# Antibody Substitutions Against a Bacterial ThiS Family Protein

The target is a bacterial ThiS family protein.

Target sequence: MNVHVQLYSPLKEFCGESRLELALPEGAAATLMLDTLAARYPVIRPFLRNAQVIIQNEMVHPLHLLHEGDEVQLRVPMFGG

Starting antibody Fv, numbered sequentially along each chain: VH: EVQLQESGPSLVKPSQTLSLTCSVTGDSSTDDFWNWIRKFPGNKLEYMGYIFVLGYTKYNPSLESRISITRDTSKNQYYLQLNSVTTEDTATYFCARDDIDKGLDYWGQGTTLTVSS VL: QAVVTQESALTTSPGETVTLTCRSSTGAVDEDNYVNWVQEKPDHLFTGLIGGTSYRLPGVPARFSGSLIGDKAALTITGAQTEDEAIYFCALWINLLTVFGGGTKLTVL

The predicted pose of the binder on its target:
């Protein structure tokens, strides 16, 4: 399945893209999406431990299951809590 | 807590290469940005560049042709090399941590370099 | 090529509230600039105050606060003290690099 990911600073600068498409296994959770991004862009891994995954304007749980064509906003605070 | 200390020569001749060391004690992580910054006579700060995870570096474009930042993680040391120095490189040089969760929190005490014949 | 601009000097008195500002030539300062505020005392004693626009670093007195006001970043000292006499720098993240302002010399009389 394919999901669409919107990136913001600093992720978009480190990745060189503000928006990308990811191919994921069917039934993939948000954590697998994050792991896939970190494998593709290793330099962003430190930011992802505090990542906020937003779908339809709601922050989702890390175990939230993704679906084909999901529009995902990925935000990371540099000063997390 | 983290402590940073700069070391290196206090005097270098024009056209030589400046080499400085930042020694870090306490919590040292490659997941943070390790920066070099200099302060000129007249109190102007200039950001020089950083080293980050996996050895990723980014430099001030004005210095990019002359600067190199490296590290030895086994020694908790970060290195600045600036080639082909001139008298305009006379400054106090600082290393500083930009903690990914907190920001630009710990600075070294600085080391003053004079470039003179 | 970005230029970050601060007031060159400000004077305040003990107990007063003073606000320092930080402007960018690239446009309005926002959360993506991850504004830091740093204090310099003699001799070359630099300490971090604020990270990420408004996050007060551990050990920094509560009288220091960071914010965005209009198109600028701001450092507010509520109830200034004589030990707050220092030079204050803002630093912005612009295109993965830190850009320092020219610094504000704060005098507390």
């Amino acid at each position: 399945m394919n999901v669409h990911v919107q990136l913001y600073s600093p992720l978009k600068e480190f990745c060189g893209e503000s928006r990308l498409e990811l191919a994921l296994p069917e039934g993939a959770a948000a954590t697998l999406m994050l792991d896939t991004l970190a494998a593709r862009y290793p330099v962003i891994r430190p930011f992802l431990r505090n990542a906020q995954v937003i779908i339809q304007n709601e922050m989702v749980h890390p175990l939230h299951l993704l679906h084909e064509g999901d529009e995902v906003q990925l935000r990371v605070p540099m000063f997390g809590g | 807590e983290v402590q940073l200390q700069e070391s290196g020569p206090s005097l270098v001749k024009p056209s030589q290469t400046l080499s400085l060391t930042c020694s870090v004690t306490g919590d040292s992580s490659t997941d943070d940005f390790w920066n070099w910054i200099r302060k000129f006579p007249g109190n102007k700060l200039e950001y020089m560049g950083y080293i980050f995870v996996l050895g990723y570096t980014k430099y001030n474009p004005s210095l990019e042709s002359r600067i190199s930042i490296t590290r030895d993680t086994s020694k908790n040391q970060y290195y600045l090399q600036l080639n082909s120095v001139t008298t305009e490189d006379t400054a106090t040089y600082f290393c500083a941590r930009d903690d990914i969760d907190k920001g630009l929190d710990y600075w070294g005490q600085g080391t003053t370099l004079t470039v003179s014949s | 090529q970005a230029v970050v601009t601060q007031e060159s000097a400000l004077t305040t008195s003990p107990g007063e509230t003073v606000t320092l500002t930080c402007r960018s030539s690239t446009g309005a300062v926002d959360e993506d600039n991850y504004v830091n505020w740093v204090q310099e005392k003699p001799d070359h004693l630099f300490t971090g105050l604020i990270g990420g626009t408004s996050y007060r670093l551990p050990g920094v007195p509560a009288r220091f606060s960071g914010s965005l006001i209009g198109d600028k970043a701001a450092l507010t000292i509520t109830g200034a003290q004589t030990e707050d006499e220092a030079i204050y720098f803002c630093a912005l993240w612009i295109n993965l690099l830190t850009v320092f302002g020219g610094g504000t010399k704060l005098t507390v009389l």

All structures and binding changes described here are computed predictions, not laboratory measurements.

## Heavy-chain phenylalanine 33 to isoleucine

Changing heavy-chain phenylalanine 33 to isoleucine greatly weakens predicted binding relative to the running best, here the starting design. In CDR-H1, Phe33 rests against target Phe14 and Phe47, both in helices. With isoleucine, no reliable bound arrangement emerges, suggesting that a branched aliphatic group cannot replace the ring in this aromatic cluster.

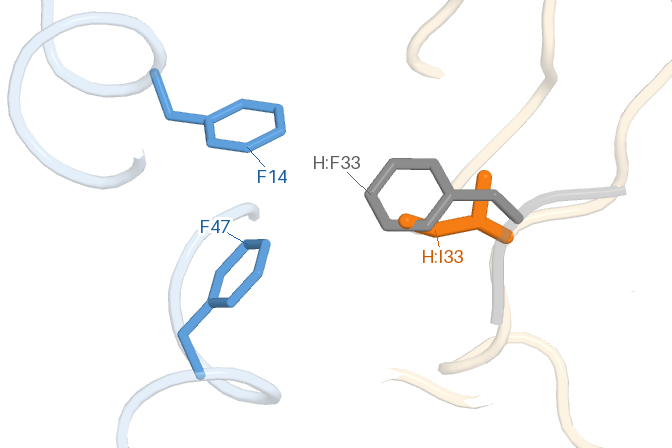
Heavy-chain phenylalanine 33 (gray) to isoleucine (orange), with target Phe14 and Phe47 (blue). These views use one predicted model apiece and draw its polar contacts as dashes; the discussion ignores those that don't recur across predictions.

## Light-chain tyrosine 34 to phenylalanine

Substituting light-chain tyrosine 34 to phenylalanine strengthens the predicted interaction, and this candidate becomes the running best. In CDR-L1, Tyr34 hydrogen-bonds to the backbone of target Ser9 and touches Pro10 and Met78. Phenylalanine gives up the bond but packs against all three, plus target Phe79. That residue also gains a backbone hydrogen bond with light-chain Gly52 and contact with light-chain Trp93. Removing the hydroxyl may let these largely nonpolar surfaces fit more closely.

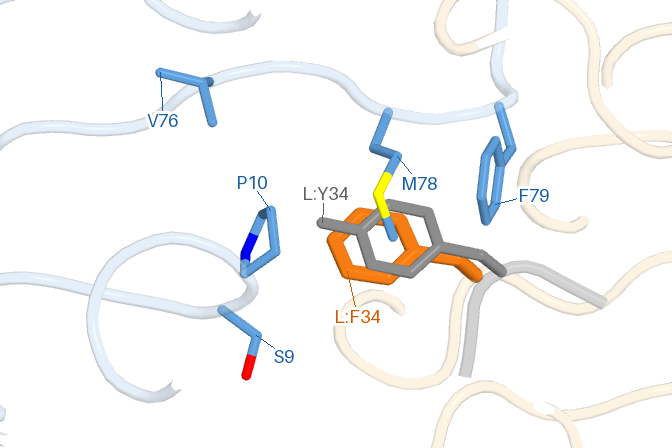
Light-chain tyrosine 34 to phenylalanine, with target Ser9, Pro10, Met78 and Phe79.

## Heavy-chain leucine 54 to isoleucine

With heavy-chain leucine 54 changed to isoleucine, the candidate is predicted to bind far more weakly than the running best. This CDR-H2 side chain trades contact with target Pro42 for Val43, which heavy-chain Val53 no longer touches. The two isomers are similarly hydrophobic, so the position of the branch probably matters.

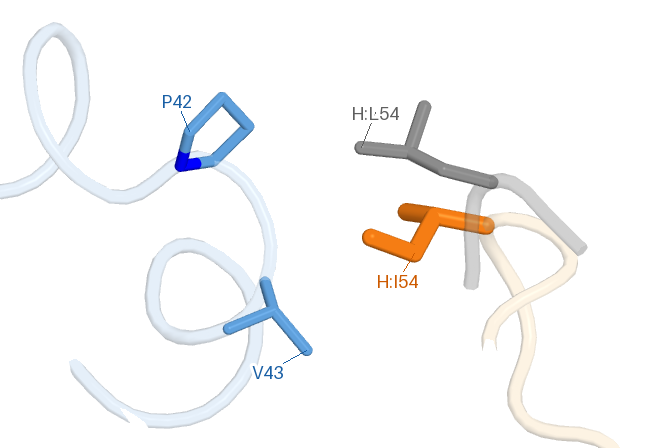
Heavy-chain leucine 54 to isoleucine, with target Pro42 and Val43.

## Heavy-chain aspartate 31 to asparagine

When it comes to heavy-chain aspartate 31 to asparagine, predicted binding gets much worse. Asp31 of CDR-H1 lies against target Pro46 and, in the starting design, forms a salt bridge with target Arg49. The asparagine candidate has no dependable docking position. Since the amide keeps the size but removes the charge, lost attraction to Arg49 is a plausible cause.

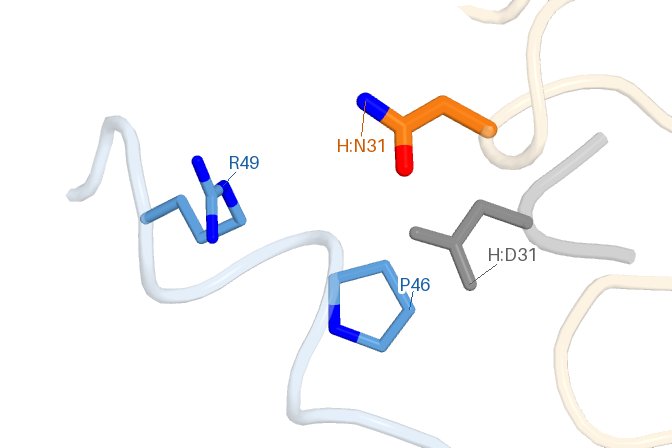
Heavy-chain aspartate 31 to asparagine, with target Pro46 and Arg49.

## Heavy-chain glycine 103 to proline

For heavy-chain glycine 103 to proline, the prediction is improved binding, and the substitution joins light-chain Phe34 in the running best. Glycine in CDR-H3 only grazes target Phe79, whereas proline packs against it. Heavy-chain Asp101 gains contact with target Gly81 while losing hydrogen bonds to target Asn50 and the Gly80 backbone. Proline probably offers Phe79 a nonpolar surface and may also stiffen the antibody loop.

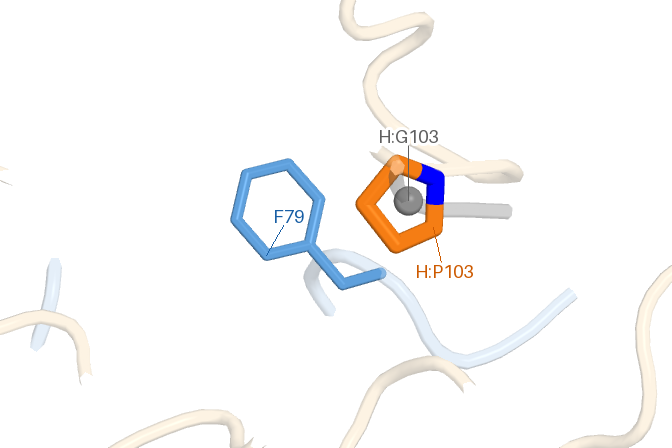
Heavy-chain glycine 103 to proline, with target Phe79.

## Light-chain glycine 51 to glutamine

Changing light-chain glycine 51 to glutamine sharply weakens the modelled interaction. This framework glycine just brushes target Phe79, and glutamine finds no lasting partner. Light-chain Gly52 loses its backbone bond to Phe79, and both light-chain Tyr55 and heavy-chain Asp101 lose their packing on target Gly81, although Asp101 regains its bond to Gly80. The added bulk seems to displace the target's C-terminal tail.

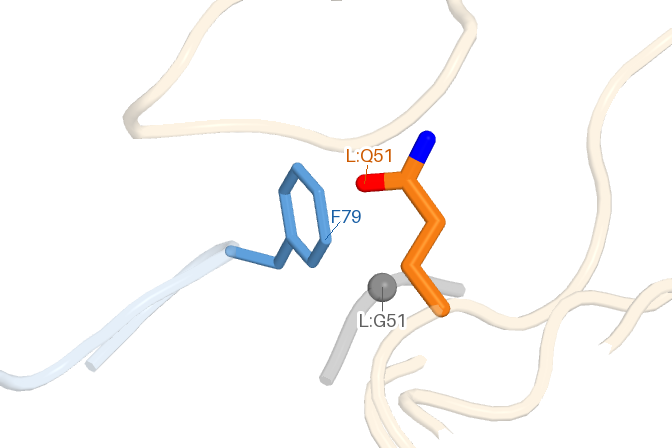
Light-chain glycine 51 to glutamine, with target Phe79.

## Heavy-chain tyrosine 56 to arginine

The candidate carrying heavy-chain tyrosine 56 to arginine is expected to bind much more weakly than the running best. In CDR-H2, Tyr56 covers target Phe14 and Val43. Arginine yields no trustworthy complex, perhaps because a flexible, charged side chain is a poor cover for this hydrophobic patch.

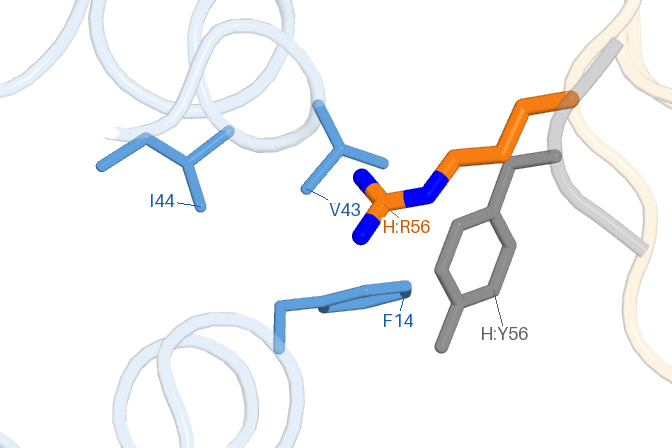
Heavy-chain tyrosine 56 to arginine, overlaid on the earlier design's pose, with target Phe14, Val43 and Ile44.

## Light-chain aspartate 32 to tyrosine

With light-chain aspartate 32 to tyrosine, predicted binding stays about where it was, and the running best keeps aspartate. Asp32 of CDR-L1 touches target Ser9. Tyrosine retains that contact, reaches target Tyr8 and hydrogen-bonds to Arg75. The contacts do not explain why these additions bring no clear gain.

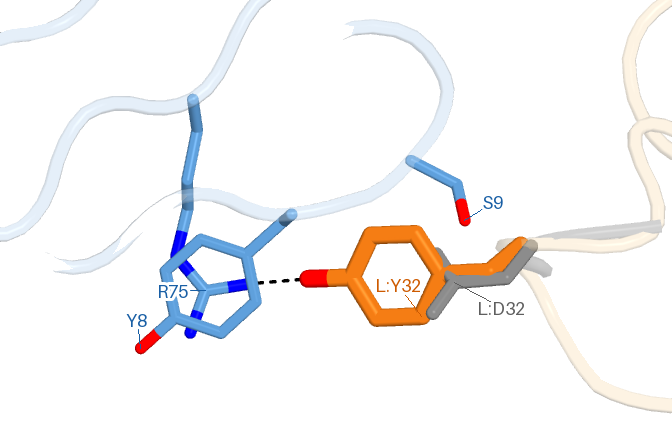
Light-chain aspartate 32 to tyrosine, with target Tyr8, Ser9 and Arg75.

## Heavy-chain phenylalanine 33 to leucine

For heavy-chain phenylalanine 33 to leucine, computed binding falls far below the running best. The complex rearranges, and leucine meets target Phe79 instead of Phe14 and Phe47. Heavy-chain Tyr47 now engages target Gly81, and heavy-chain Asp98 moves from Phe79 to Gly80. Heavy-chain Ile100 and Asp101 lose their backbone bonds to the tail. Together with the isoleucine result, this suggests that the aromatic ring holds the binding orientation.

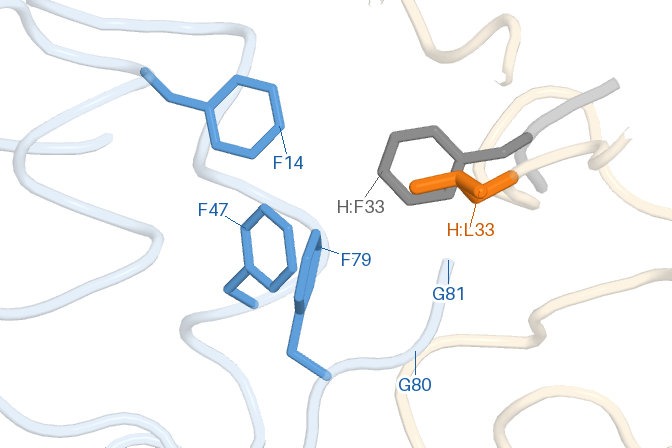
Heavy-chain phenylalanine 33 to leucine, with target Phe14, Phe47, Phe79, Gly80 and Gly81.

## Heavy-chain tyrosine 56 to lysine

Substituting heavy-chain tyrosine 56 to lysine weakens the predicted interaction. Where tyrosine lies against target Phe14 and Val43, lysine makes only glancing contact with Val43. Like arginine, it replaces a ring with a positively charged chain, so lost packing, added charge or both could be responsible.

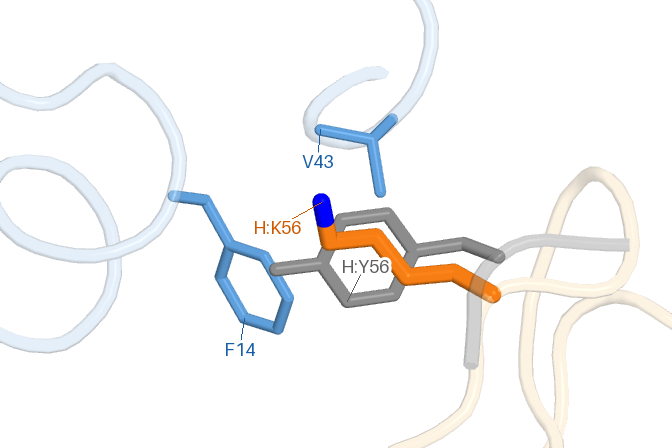
Heavy-chain tyrosine 56 to lysine, with target Phe14 and Val43.

## Heavy-chain valine 53 to leucine

With heavy-chain valine 53 changed to leucine, the candidate is modelled to bind more weakly than the running best. Both side chains touch target Val43 and Pro46, but their CDR-H2 neighbors lose contacts: heavy-chain Leu54 leaves target Pro42, and heavy-chain Tyr56 leaves target Phe14. The larger residue may prop the loop away from the surface.

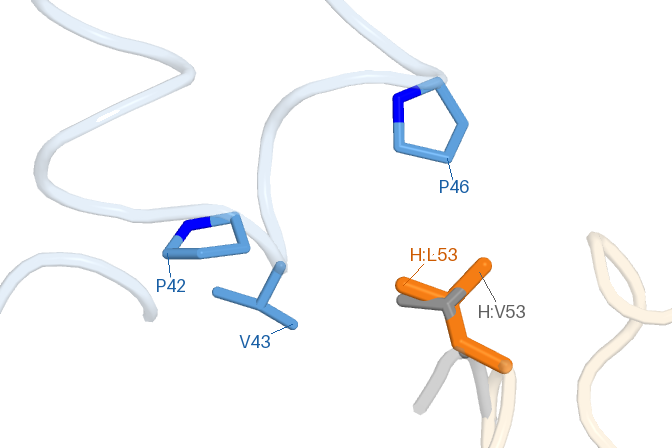
Heavy-chain valine 53 to leucine, with target Pro42, Val43 and Pro46.

## Heavy-chain isoleucine 100 to arginine

As for heavy-chain isoleucine 100 to arginine, predicted binding gets far worse. Ile100 of CDR-H3 packs against target Pro46 and Phe47 and forms a backbone hydrogen bond with Phe79. Arginine keeps the bond and the Pro46 contact but loses Phe47. Heavy-chain Asp101 also trades packing on target Gly81 for a backbone bond to Gly80. A compact hydrophobic group apparently suits this site better than a long cation.

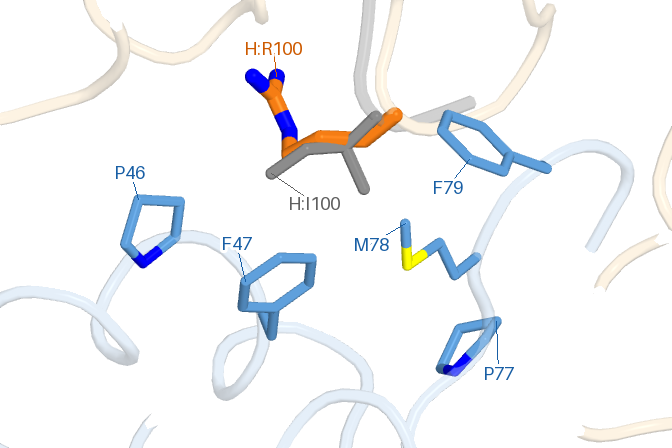
Heavy-chain isoleucine 100 to arginine, with target Pro46, Phe47, Pro77, Met78 and Phe79.

## Light-chain phenylalanine 34 to leucine

Changing light-chain phenylalanine 34 to leucine brings a large loss in predicted binding. In the running best, Phe34 spans target Ser9, Pro10 and Met78, whereas leucine touches only Met78 and Phe79. Heavy-chain Phe33 picks up target Met78, but light-chain Trp93 loses target Phe14. Both tyrosine and phenylalanine reach Ser9 and Pro10, so the ring appears to matter even though the hydroxyl is dispensable.

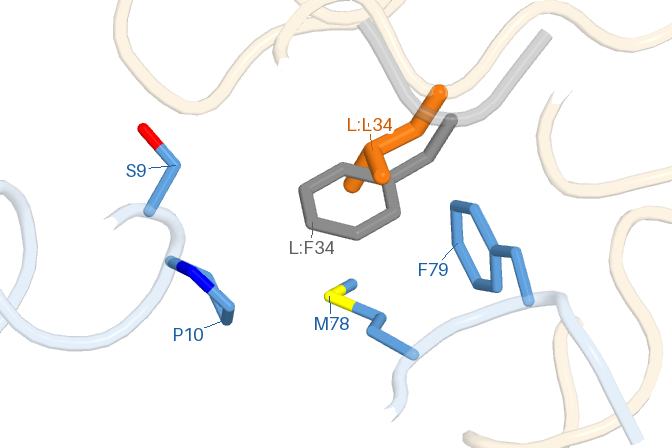
Light-chain phenylalanine 34 to leucine, with target Ser9, Pro10, Met78 and Phe79.

## Heavy-chain glycine 55 to aspartate

Substituting heavy-chain glycine 55 to aspartate strengthens the predicted interaction, making this candidate the running best. Neither residue keeps a persistent contact with the target, so the contacts leave the gain unexplained. An effect on the shape or charge of CDR-H2 is possible.

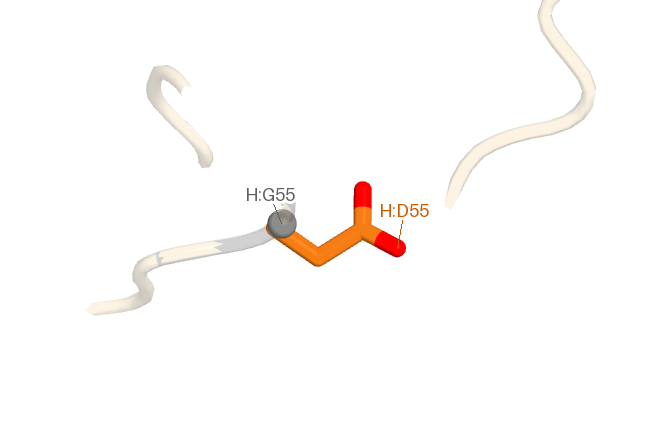
Heavy-chain glycine 55 to aspartate, with no target residue close enough to be drawn.

## Heavy-chain aspartate 101 to tyrosine

The candidate with heavy-chain aspartate 101 to tyrosine is predicted to bind more weakly than the running best. Asp101 of CDR-H3 holds target Gly81 through packing and a backbone hydrogen bond. Tyrosine instead hydrogen-bonds to target Asn50 and touches Pro77. Light-chain Phe34 gains contact with target Phe79, but light-chain Tyr55 loses Gly81. The new contacts seem not to compensate for releasing the tail's tip.

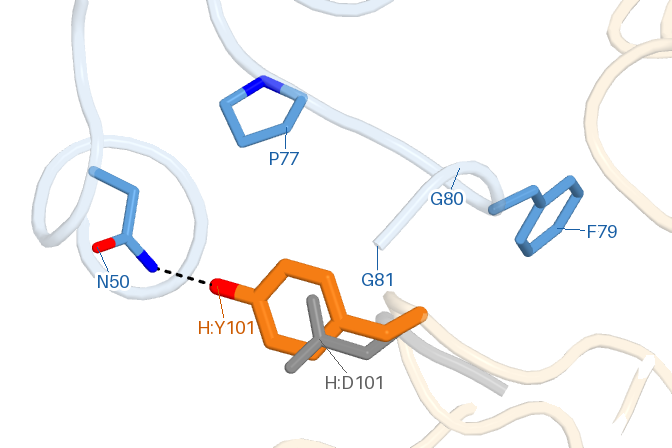
Heavy-chain aspartate 101 to tyrosine, with target Asn50, Pro77, Phe79, Gly80 and Gly81.

## The resulting design

The best design combines light-chain tyrosine 34 to phenylalanine, heavy-chain glycine 103 to proline and heavy-chain glycine 55 to aspartate. It is predicted to bind far better than the starting antibody, and its interface is modelled with confidence.

Final sequence: VH: EVQLQESGPSLVKPSQTLSLTCSVTGDSSTDDFWNWIRKFPGNKLEYMGYIFVLDYTKYNPSLESRISITRDTSKNQYYLQLNSVTTEDTATYFCARDDIDKPLDYWGQGTTLTVSS VL: QAVVTQESALTTSPGETVTLTCRSSTGAVDEDNFVNWVQEKPDHLFTGLIGGTSYRLPGVPARFSGSLIGDKAALTITGAQTEDEAIYFCALWINLLTVFGGGTKLTVL

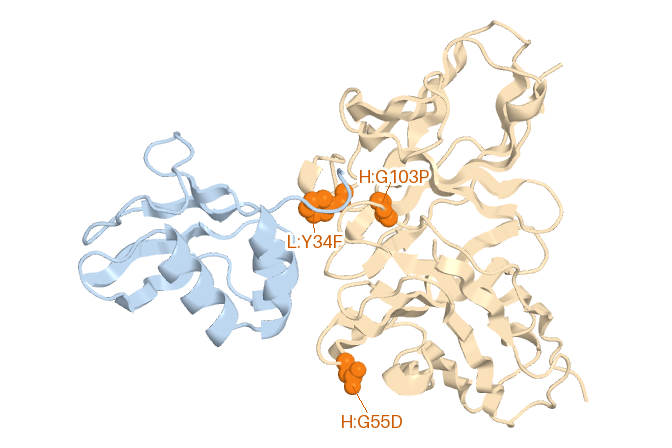
The final complex, with the target pale blue, the antibody pale orange and the side chains that differ from the start as orange spheres.

## What this target wants from a binder

On the helical patch formed by target Phe14, Pro42, Val43, Pro46 and Phe47, the predictions favor closely fitted, largely hydrophobic side chains. These are aromatic rings at heavy-chain 33 and 56, valine at 53, leucine at 54 and isoleucine at 100. Heavy-chain Phe52 and light-chain Trp93 and Leu96 also contact this patch, though their replacement is untested. At its edge, an acidic heavy-chain residue 31 pairs with target Arg49.

Along the target's tail, Met78 to Gly81, the predictions favor phenylalanine at light-chain 34, proline at heavy-chain 103, aspartate at heavy-chain 101 and the room left by light-chain Gly51. Backbone hydrogen bonds to target Phe79 and Gly81 complete this grip. Aspartate at heavy-chain 55 is also favored, for no evident contact-based reason.

The predictions disfavor aliphatic replacements for the rings at heavy-chain 33 and light-chain 34, positive side chains at heavy-chain 56 and 100, neutralizing heavy-chain Asp31, and extra bulk beside the tail. Even conservative substitutions at heavy-chain 53 and 54 cost predicted affinity, so shape appears to matter alongside hydrophobicity.